# Designing a minibinder against SecB

The target is the preprotein translocase subunit SecB from Companilactobacillus. Its site sets an exposed strand edge beside a helix bearing both acidic and nonpolar side chains. The chemical problem is to satisfy backbone hydrogen bonds, charges and oily surfaces within one small area.

Target sequence: MKLNGYSIKDLEYTKEKNRLEKYDSGFQYSPSVGVDFKENKSIVTLKISLKDGSSRFGVKLVIQGQFDISESLSKSGEDAIAEAMFVNGTAILFPYARSVISMITGLDSSSTVLLPTINTTELWENYSDKSKNNGK

Starting minibinder, 68 residues: MLVIEANISRKDGILHIDVDVYMPKDEATPERVERIAKMVRRIIEYLARQFFRGEPVEISVRFHFLDN

Computed backbone of the complex, before any changes:
Amino acid sequence: MKLNGYSIKDLEYTKEKNRLEKYDSGFQYSPSVGVDFKENKSIVTLKISLKDGSSRFGVKLVIQGQFDISESLSKSGEDAIAEAMFVNGTAILFPYARSVISMITGLDSSSTVLLPTINTTELWENYSDKSKNNGK
Amino acid sequence: MLVIEANISRKDGILHIDVDVYMPKDEATPERVERIAKMVRRIIEYLARQFFRGEPVEISVRFHFLDN
């Protein structure tokens, strides 16, 4: 698969109490994967909501990546394509989401926050091993 | 077209993984729905074991069929 581009669809950084009251506490993470099997394209969307533990600020981000599905992957069947996009596509896009949140919180000198590190390298390697065992 | 949305959150010491699957109504045969449901549960169970070991986990999967 190849990431062709990404875009920020929505970004909120807020310290206003009325807005913060609408945030769920802590970290919310909602990955979304759409696959067009006819055109061999996929869209990966990460929706992230974060409320600081001291309720000083909240961040909401919607970031979306556009992917081409390689010809070799497209031959693996719908299950394998969807698995690859959900696991590997989200892993490719997540560092960009981490960077956006780190940057917006870092611009406010008292608020720097990093997203939790997902071990995407281990996840990808383990998933690939399982896929090889299942794929033939 | 297939859309898979996973919401991973923690409430009251329980890890909630709520998955919504969207697919065109005219492509939603019973066999395809069952196959996709099995795939989604397999992926989500794998992710839960890798990142959330030892935590109580509640997984839900819901299908939404879209008009053309």
């Amino acid at each position: 698969m190849k990431l062709n581009g990404y875009s920020i669809k929505d970004l909120e950084y807020t310290k206003e109490k009325n807005r913060l009251e609408k945030y769920d506490s802590g970290f919310q993470y909602s990955p979304s994967v759409g696959v067009d099997f006819k055109e061999n394209k996929s869209i990966v969307t990460l929706k992230i909501s974060l409320k600081d533990g001291s309720s000083r600020f909240g961040v909401k981000l919607v970031i979306q990546g556009q992917f081409d599905i390689s010809e070799s992957l497209s031959k693996s069947g719908e299950d394998a394509i969807a698995e690859a996009m959900f696991v590997n596509g989200t892993a490719i896009l997540f560092p960009y989401a981490r960077s956006v949140i780190s940057m917006i919180t870092g611009l406010d000198s008292s608020s720097t926050v990093l997203l939790p590190t997902i071990n995407t390298t281990e996840l990808w390697e383990n998933y690939s091993d399982k896929s090889k065992n299942n794929g033939k | 077209m297939l859309v898979i949305e996973a919401n991973i959150s923690r409430k009251d010491g329980i890890l909630h993984i709520d998955v919504d699957v969207y697919m065109p109504k005219d492509e939603a045969t019973p066999e395809r729905v069952e196959r996709i449901a099995k795939m989604v549960r397999r992926i989500i169970e794998y992710l839960a074991r890798q990142f959330f070991r030892g935590e109580p986990v509640e997984i839900s999967v819901r299908f939404h069929f879209l008009d053309n």

The binder's first strand pairs with the target strand, and its helix lies against the target helix. All structures, and all judgments of whether binding rises, falls or holds, are computed rather than measured. Each design makes substitutions in the template, the best binder so far, and is compared with it.

## The paired strand and the helix face

What does A6I+R42W do? Binder Ala6 pairs its backbone with target Pro31 and rests against Pro31 and Phe86, while binder Arg42 forms a salt bridge with target Glu83.

Prediction: The pair is predicted to diminish binding, and no reliable bound arrangement emerges. Crowding at position 6 or the lost charge could be responsible.

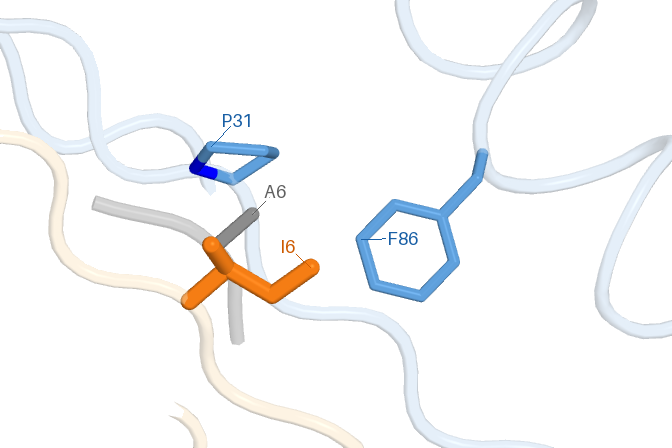
A6I beside target Pro31 and Phe86, with the old side chain gray, the new one orange and target residues blue. Only one of the repeated predictions is pictured each time, with dashes for its possible hydrogen bonds; the text goes by what most predictions agree on, which may be fewer bonds.

How does S9R+M39Q fare? Binder Ser9 only grazes target Gln28, whereas binder Met39 lies against Asp79, Ala82 and Glu83 of the target helix.

Prediction: The design comes out behind, with its placement uncertain. A polar amide may replace methionine's packing poorly, but neither substitution is tested alone.

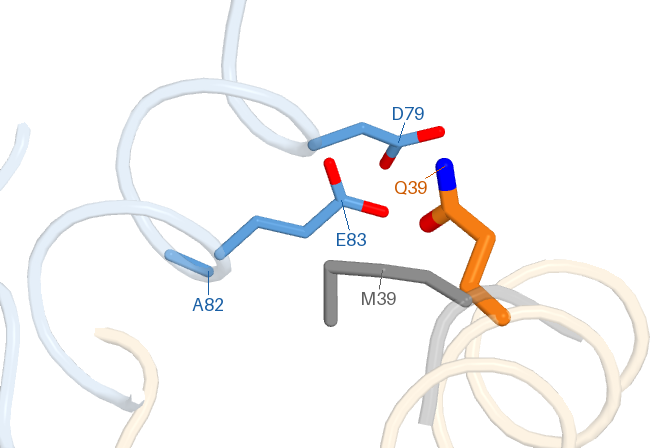
M39Q, overlaid on the template's pose, with target Asp79, Ala82 and Glu83.

What follows from I43E, where binder Ile43 contacts target Glu83 and Phe86?

Prediction: Predicted affinity is lower, and the complex is poorly defined. A carboxylate probably suits neither the aromatic ring nor the neighboring acid.

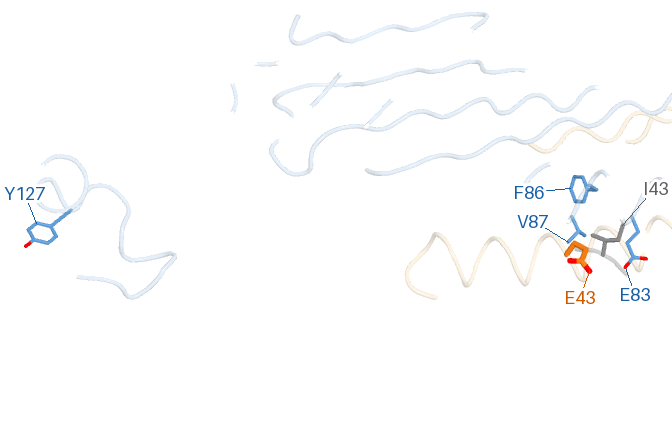
I43E with target Glu83, Phe86, Val87 and Tyr127.

What about Y46E, a turn along the binder helix, where Tyr46 has no consistent target contact?

Prediction: This is predicted to be neutral, and the template stays. Glu46 also finds no lasting partner, which may explain the tolerance.

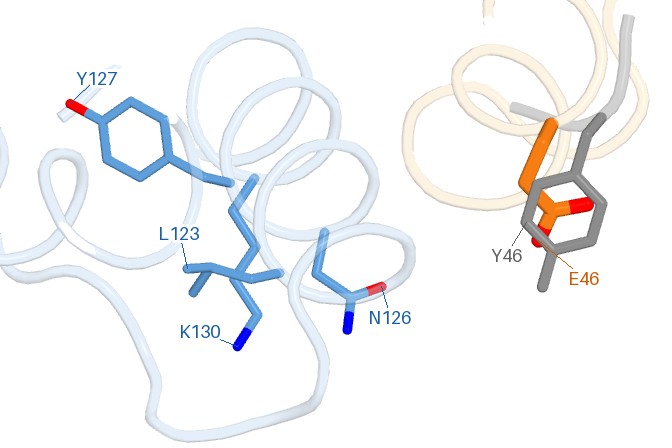
Y46E with target Leu123, Asn126, Tyr127 and Lys130.

Does L2I matter? On the binder strand, Leu2 shares a backbone hydrogen bond with target Val35 and leans on Phe37.

Prediction: Predicted affinity is about the same, so Leu2 remains. Ile2 preserves both interactions, and binder Met1 now meets target Gly34. Either nonpolar isomer apparently fits.

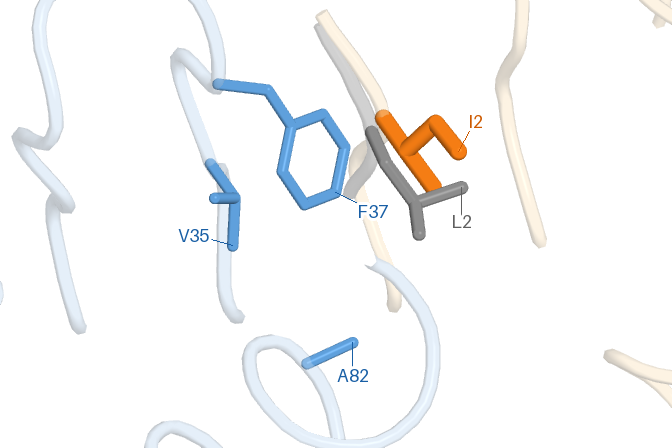
L2I with target Val35, Phe37 and Ala82.

What happens with I4Y+A6K? Binder Ile4 and Ala6 pair with the backbones of target Val33 and Pro31, respectively, and both touch Phe86.

Prediction: Together they are predicted to be deleterious, and the binder cannot be placed confidently. The larger, more polar side chains may not fit beside target Phe86, though their separate effects are unresolved here.

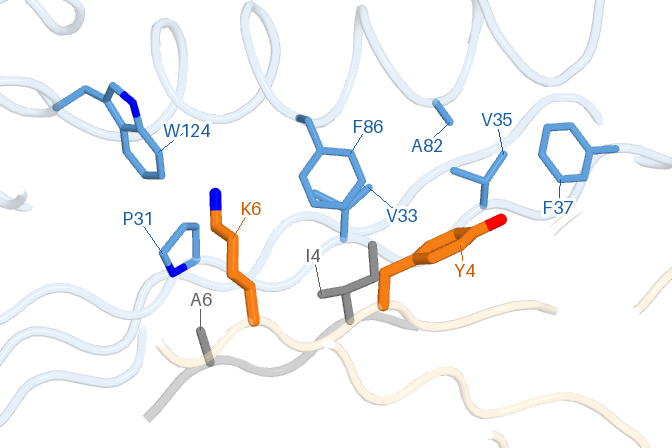
I4Y+A6K amid target residues including Pro31, Val33 and Phe86.

## Along the target's acidic helix

How does M39R compare? It puts a positive charge where binder Met39 meets target Asp79, Ala82 and Glu83.

Prediction: Despite the nearby acids, it comes out behind, with no dependable binding geometry. The position seems to call for nonpolar packing more than charge pairing, consistent with the glutamine design.

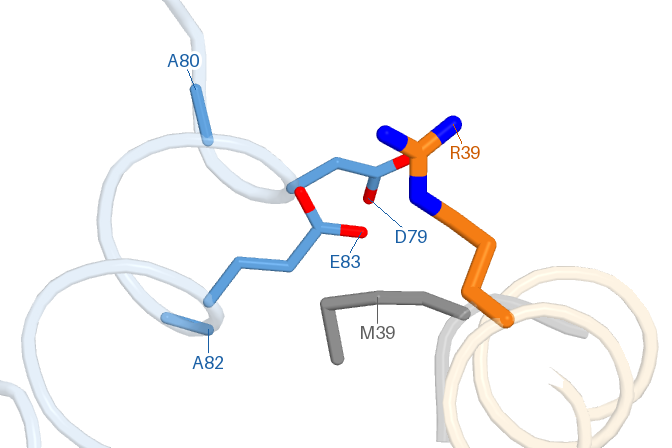
M39R, overlaid on the template's pose, with target Asp79, Ala80, Ala82 and Glu83.

How does M39L compare, placing a branched hydrocarbon where methionine meets those same residues?

Prediction: Predicted affinity is much higher, and this design becomes the template. Leu39 sits against target Asp79 and Glu83 but no longer Ala82, so contacts alone do not explain the gain. Leucine is less flexible than methionine and may settle against the acids' carbon atoms at a smaller entropic cost.

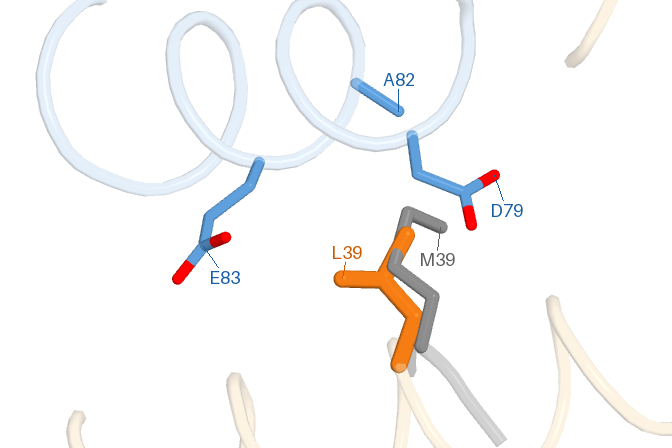
M39L with target Asp79, Ala82 and Glu83.

What does I43K do to this template, in which binder Ile43 rests on target Glu83 and Phe86?

Prediction: It is predicted to diminish binding sharply, leaving no trustworthy pose. Any attraction to Glu83 probably fails to repay the lost hydrophobic cover on Phe86.

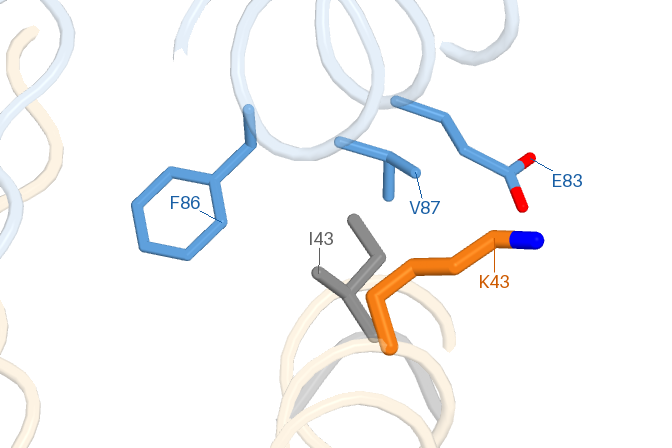
I43K, overlaid on the template's pose, with target Glu83, Phe86 and Val87.

What is the effect of R42H, given the salt bridge from binder Arg42 to target Glu83?

Prediction: Predicted affinity is lower. His42 holds no persistent target contact, probably because histidine is shorter and mostly uncharged.

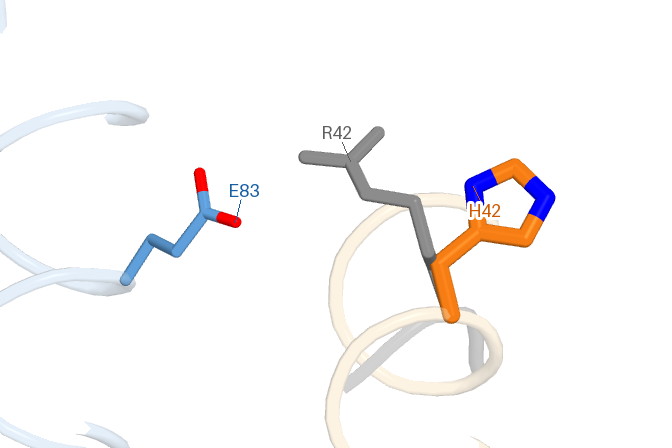
R42H with target Glu83.

And R32H+R42N? Binder Arg32 and Arg42 form salt bridges with target Glu78 and Glu83, respectively.

Prediction: This design falls far behind in the prediction, and its docking is uncertain. Removing both charges plausibly weakens attraction to the acidic helix, but each substitution's share is unknown.

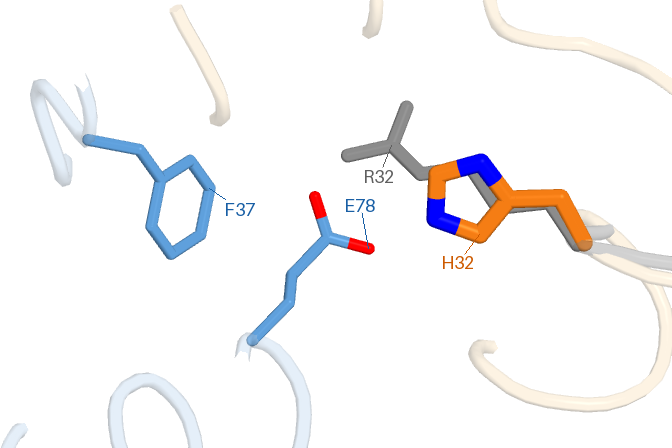
R32H, overlaid on the template's pose, with target Phe37 and Glu78.

How does I43E behave now that the binder carries Leu39? Its Ile43 still contacts target Glu83 and Phe86.

Prediction: The substitution is predicted to be strongly deleterious, with no well-defined complex. Since both charges fare poorly here, the likely requirement is a nonpolar side chain.

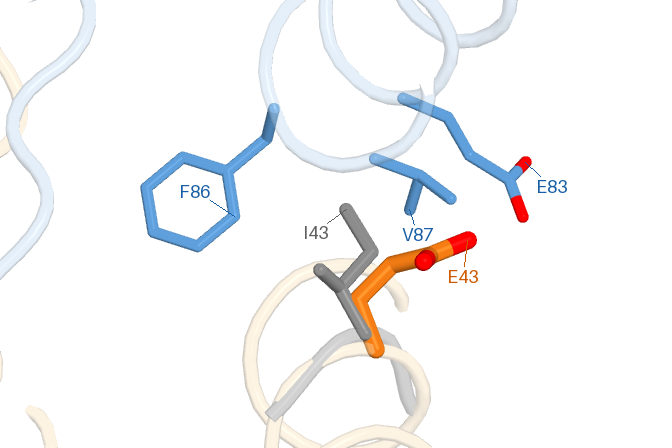
I43E, overlaid on the template's pose, with target Glu83, Phe86 and Val87.

## The strand edge and its surroundings

What does A6K do alone? Binder Ala6 lies against target Pro31 and Phe86 and hydrogen-bonds to the Pro31 backbone.

Prediction: Predicted affinity is much lower, and the binder's position is unresolved. Every design that enlarges residue 6 loses ground, suggesting room for only a small side chain.

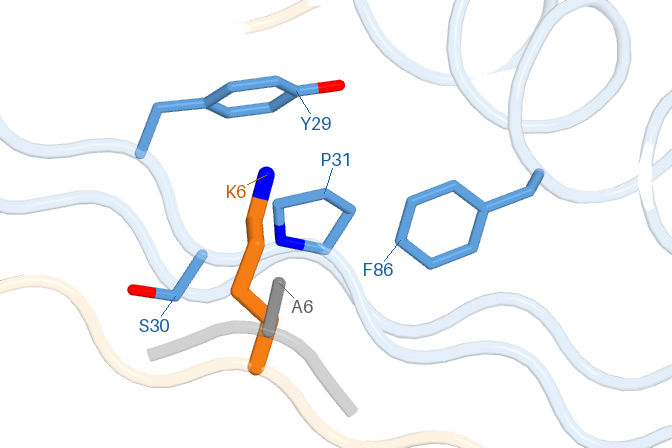
A6K with target Tyr29, Ser30, Pro31 and Phe86.

What comes of I8T, on the same binder strand, where Ile8 leans on target Tyr29?

Prediction: It is predicted to boost binding and is carried into the template. Thr8 hydrogen-bonds to target Gln28, Ser30 and the Tyr29 backbone, and its own backbone bonds to Ser30. Binder Arg10 gains hydrogen bonds with target Asp24 and Ser25, and binder Phe51 meets target Phe27. Threonine probably suits this polar stretch by adding a hydroxyl while keeping the branched shape that strands favor.

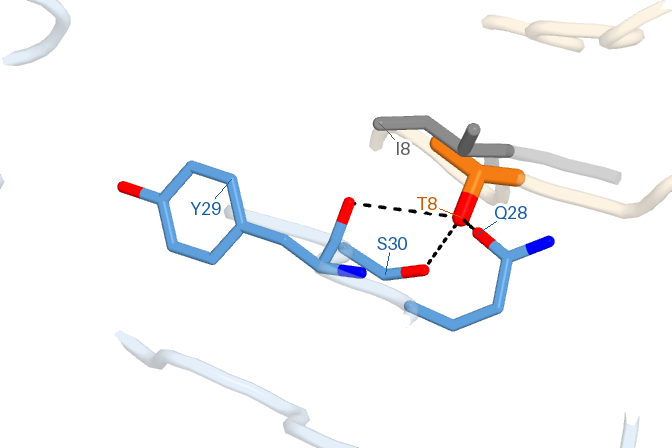
I8T with target Gln28, Tyr29 and Ser30.

Where does D18P+R53P rank? Asp18 lies in the binder's second strand and Arg53 in a binder loop, neither in sustained contact with the target.

Prediction: The pair comes out far ahead and joins the template. Neither proline engages the target steadily, yet binder Arg10, Ile43 and Leu47 gain packing against target Asp24, Ala82 and Val87, respectively. Proline restricts the backbone and might adjust the fold, but the cause is unclear, and neither substitution can be credited alone.

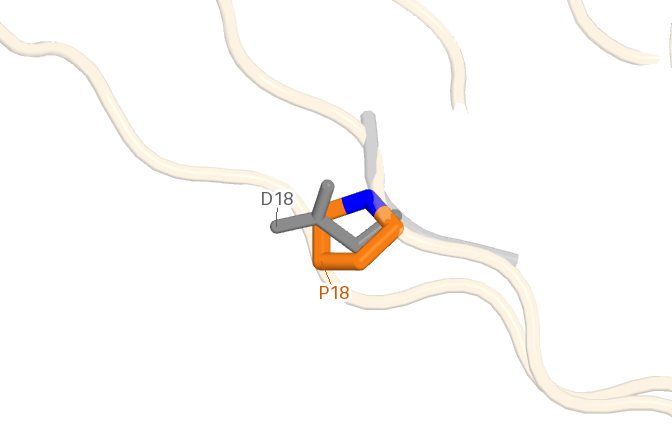
D18P, with no target residue close enough to be drawn.

What does R10S change? Binder Arg10 rests on target Asp24, bonds to it through its own backbone, and hydrogen-bonds to the backbones of target Ser25 and Phe27.

Prediction: Predicted affinity is far lower, so Arg10 stays. Ser10 merely brushes target Gln28. Binder Val3 gains contact with target Gly34, but binder Ile43, Leu47 and Phe51 lose target Ala82, Val87 and Thr90, respectively. Arginine's reach probably secures the target loop and helps seat the binder helix.

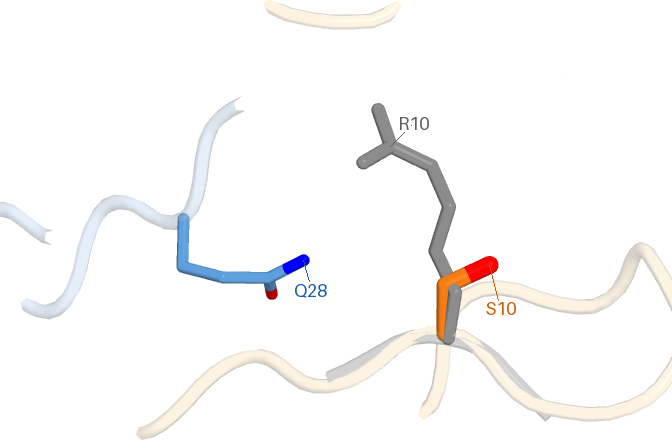
R10S with target Gln28, the old binder overlaid on the new pose.

## The whole interface

The best design carries I8T+D18P+M39L+R53P, and its predicted affinity is much higher than that of the starting binder.

Its sequence: MLVIEANTSRKDGILHIPVDVYMPKDEATPERVERIAKLVRRIIEYLARQFFPGEPVEISVRFHFLDN

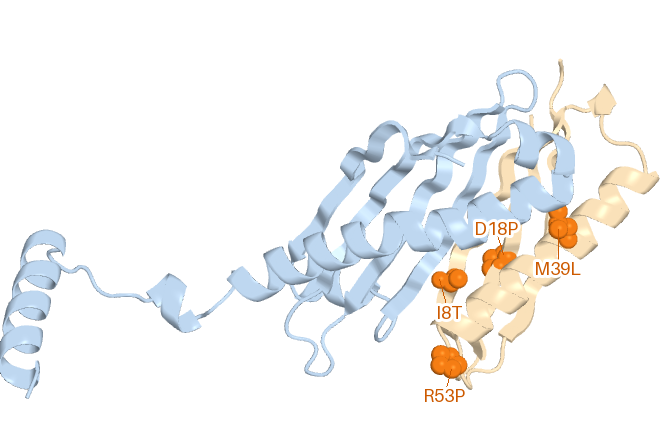
The final complex, with the target pale blue, the binder pale orange and side chains that differ from the start as orange spheres.

Along the binder strand, the predictions favor backbone pairing with the target, supported by leucine or isoleucine at position 2, nonpolar Ile4 and small Ala6. Farther along, they favor Thr8 for hydrogen bonding and the long Arg10 against the target loop.

On the binder helix, they favor leucine at 39 and a nonpolar residue at 43, which joins Ile44 and Leu47 around target Phe86. Binder Phe51 and Phe52 cover target Phe27 and Tyr29, though no substitution tests them. Binder arginines 32, 35 and 42 pair with the target helix's acids, with the clearest evidence for Arg42. Away from the interface, binder Pro18 and Pro53 are favored as a pair.

The predictions argue against bulk at binder position 6, arginine at 39, either charge at 43, and trading Arg10 or Arg42 for a short, uncharged side chain.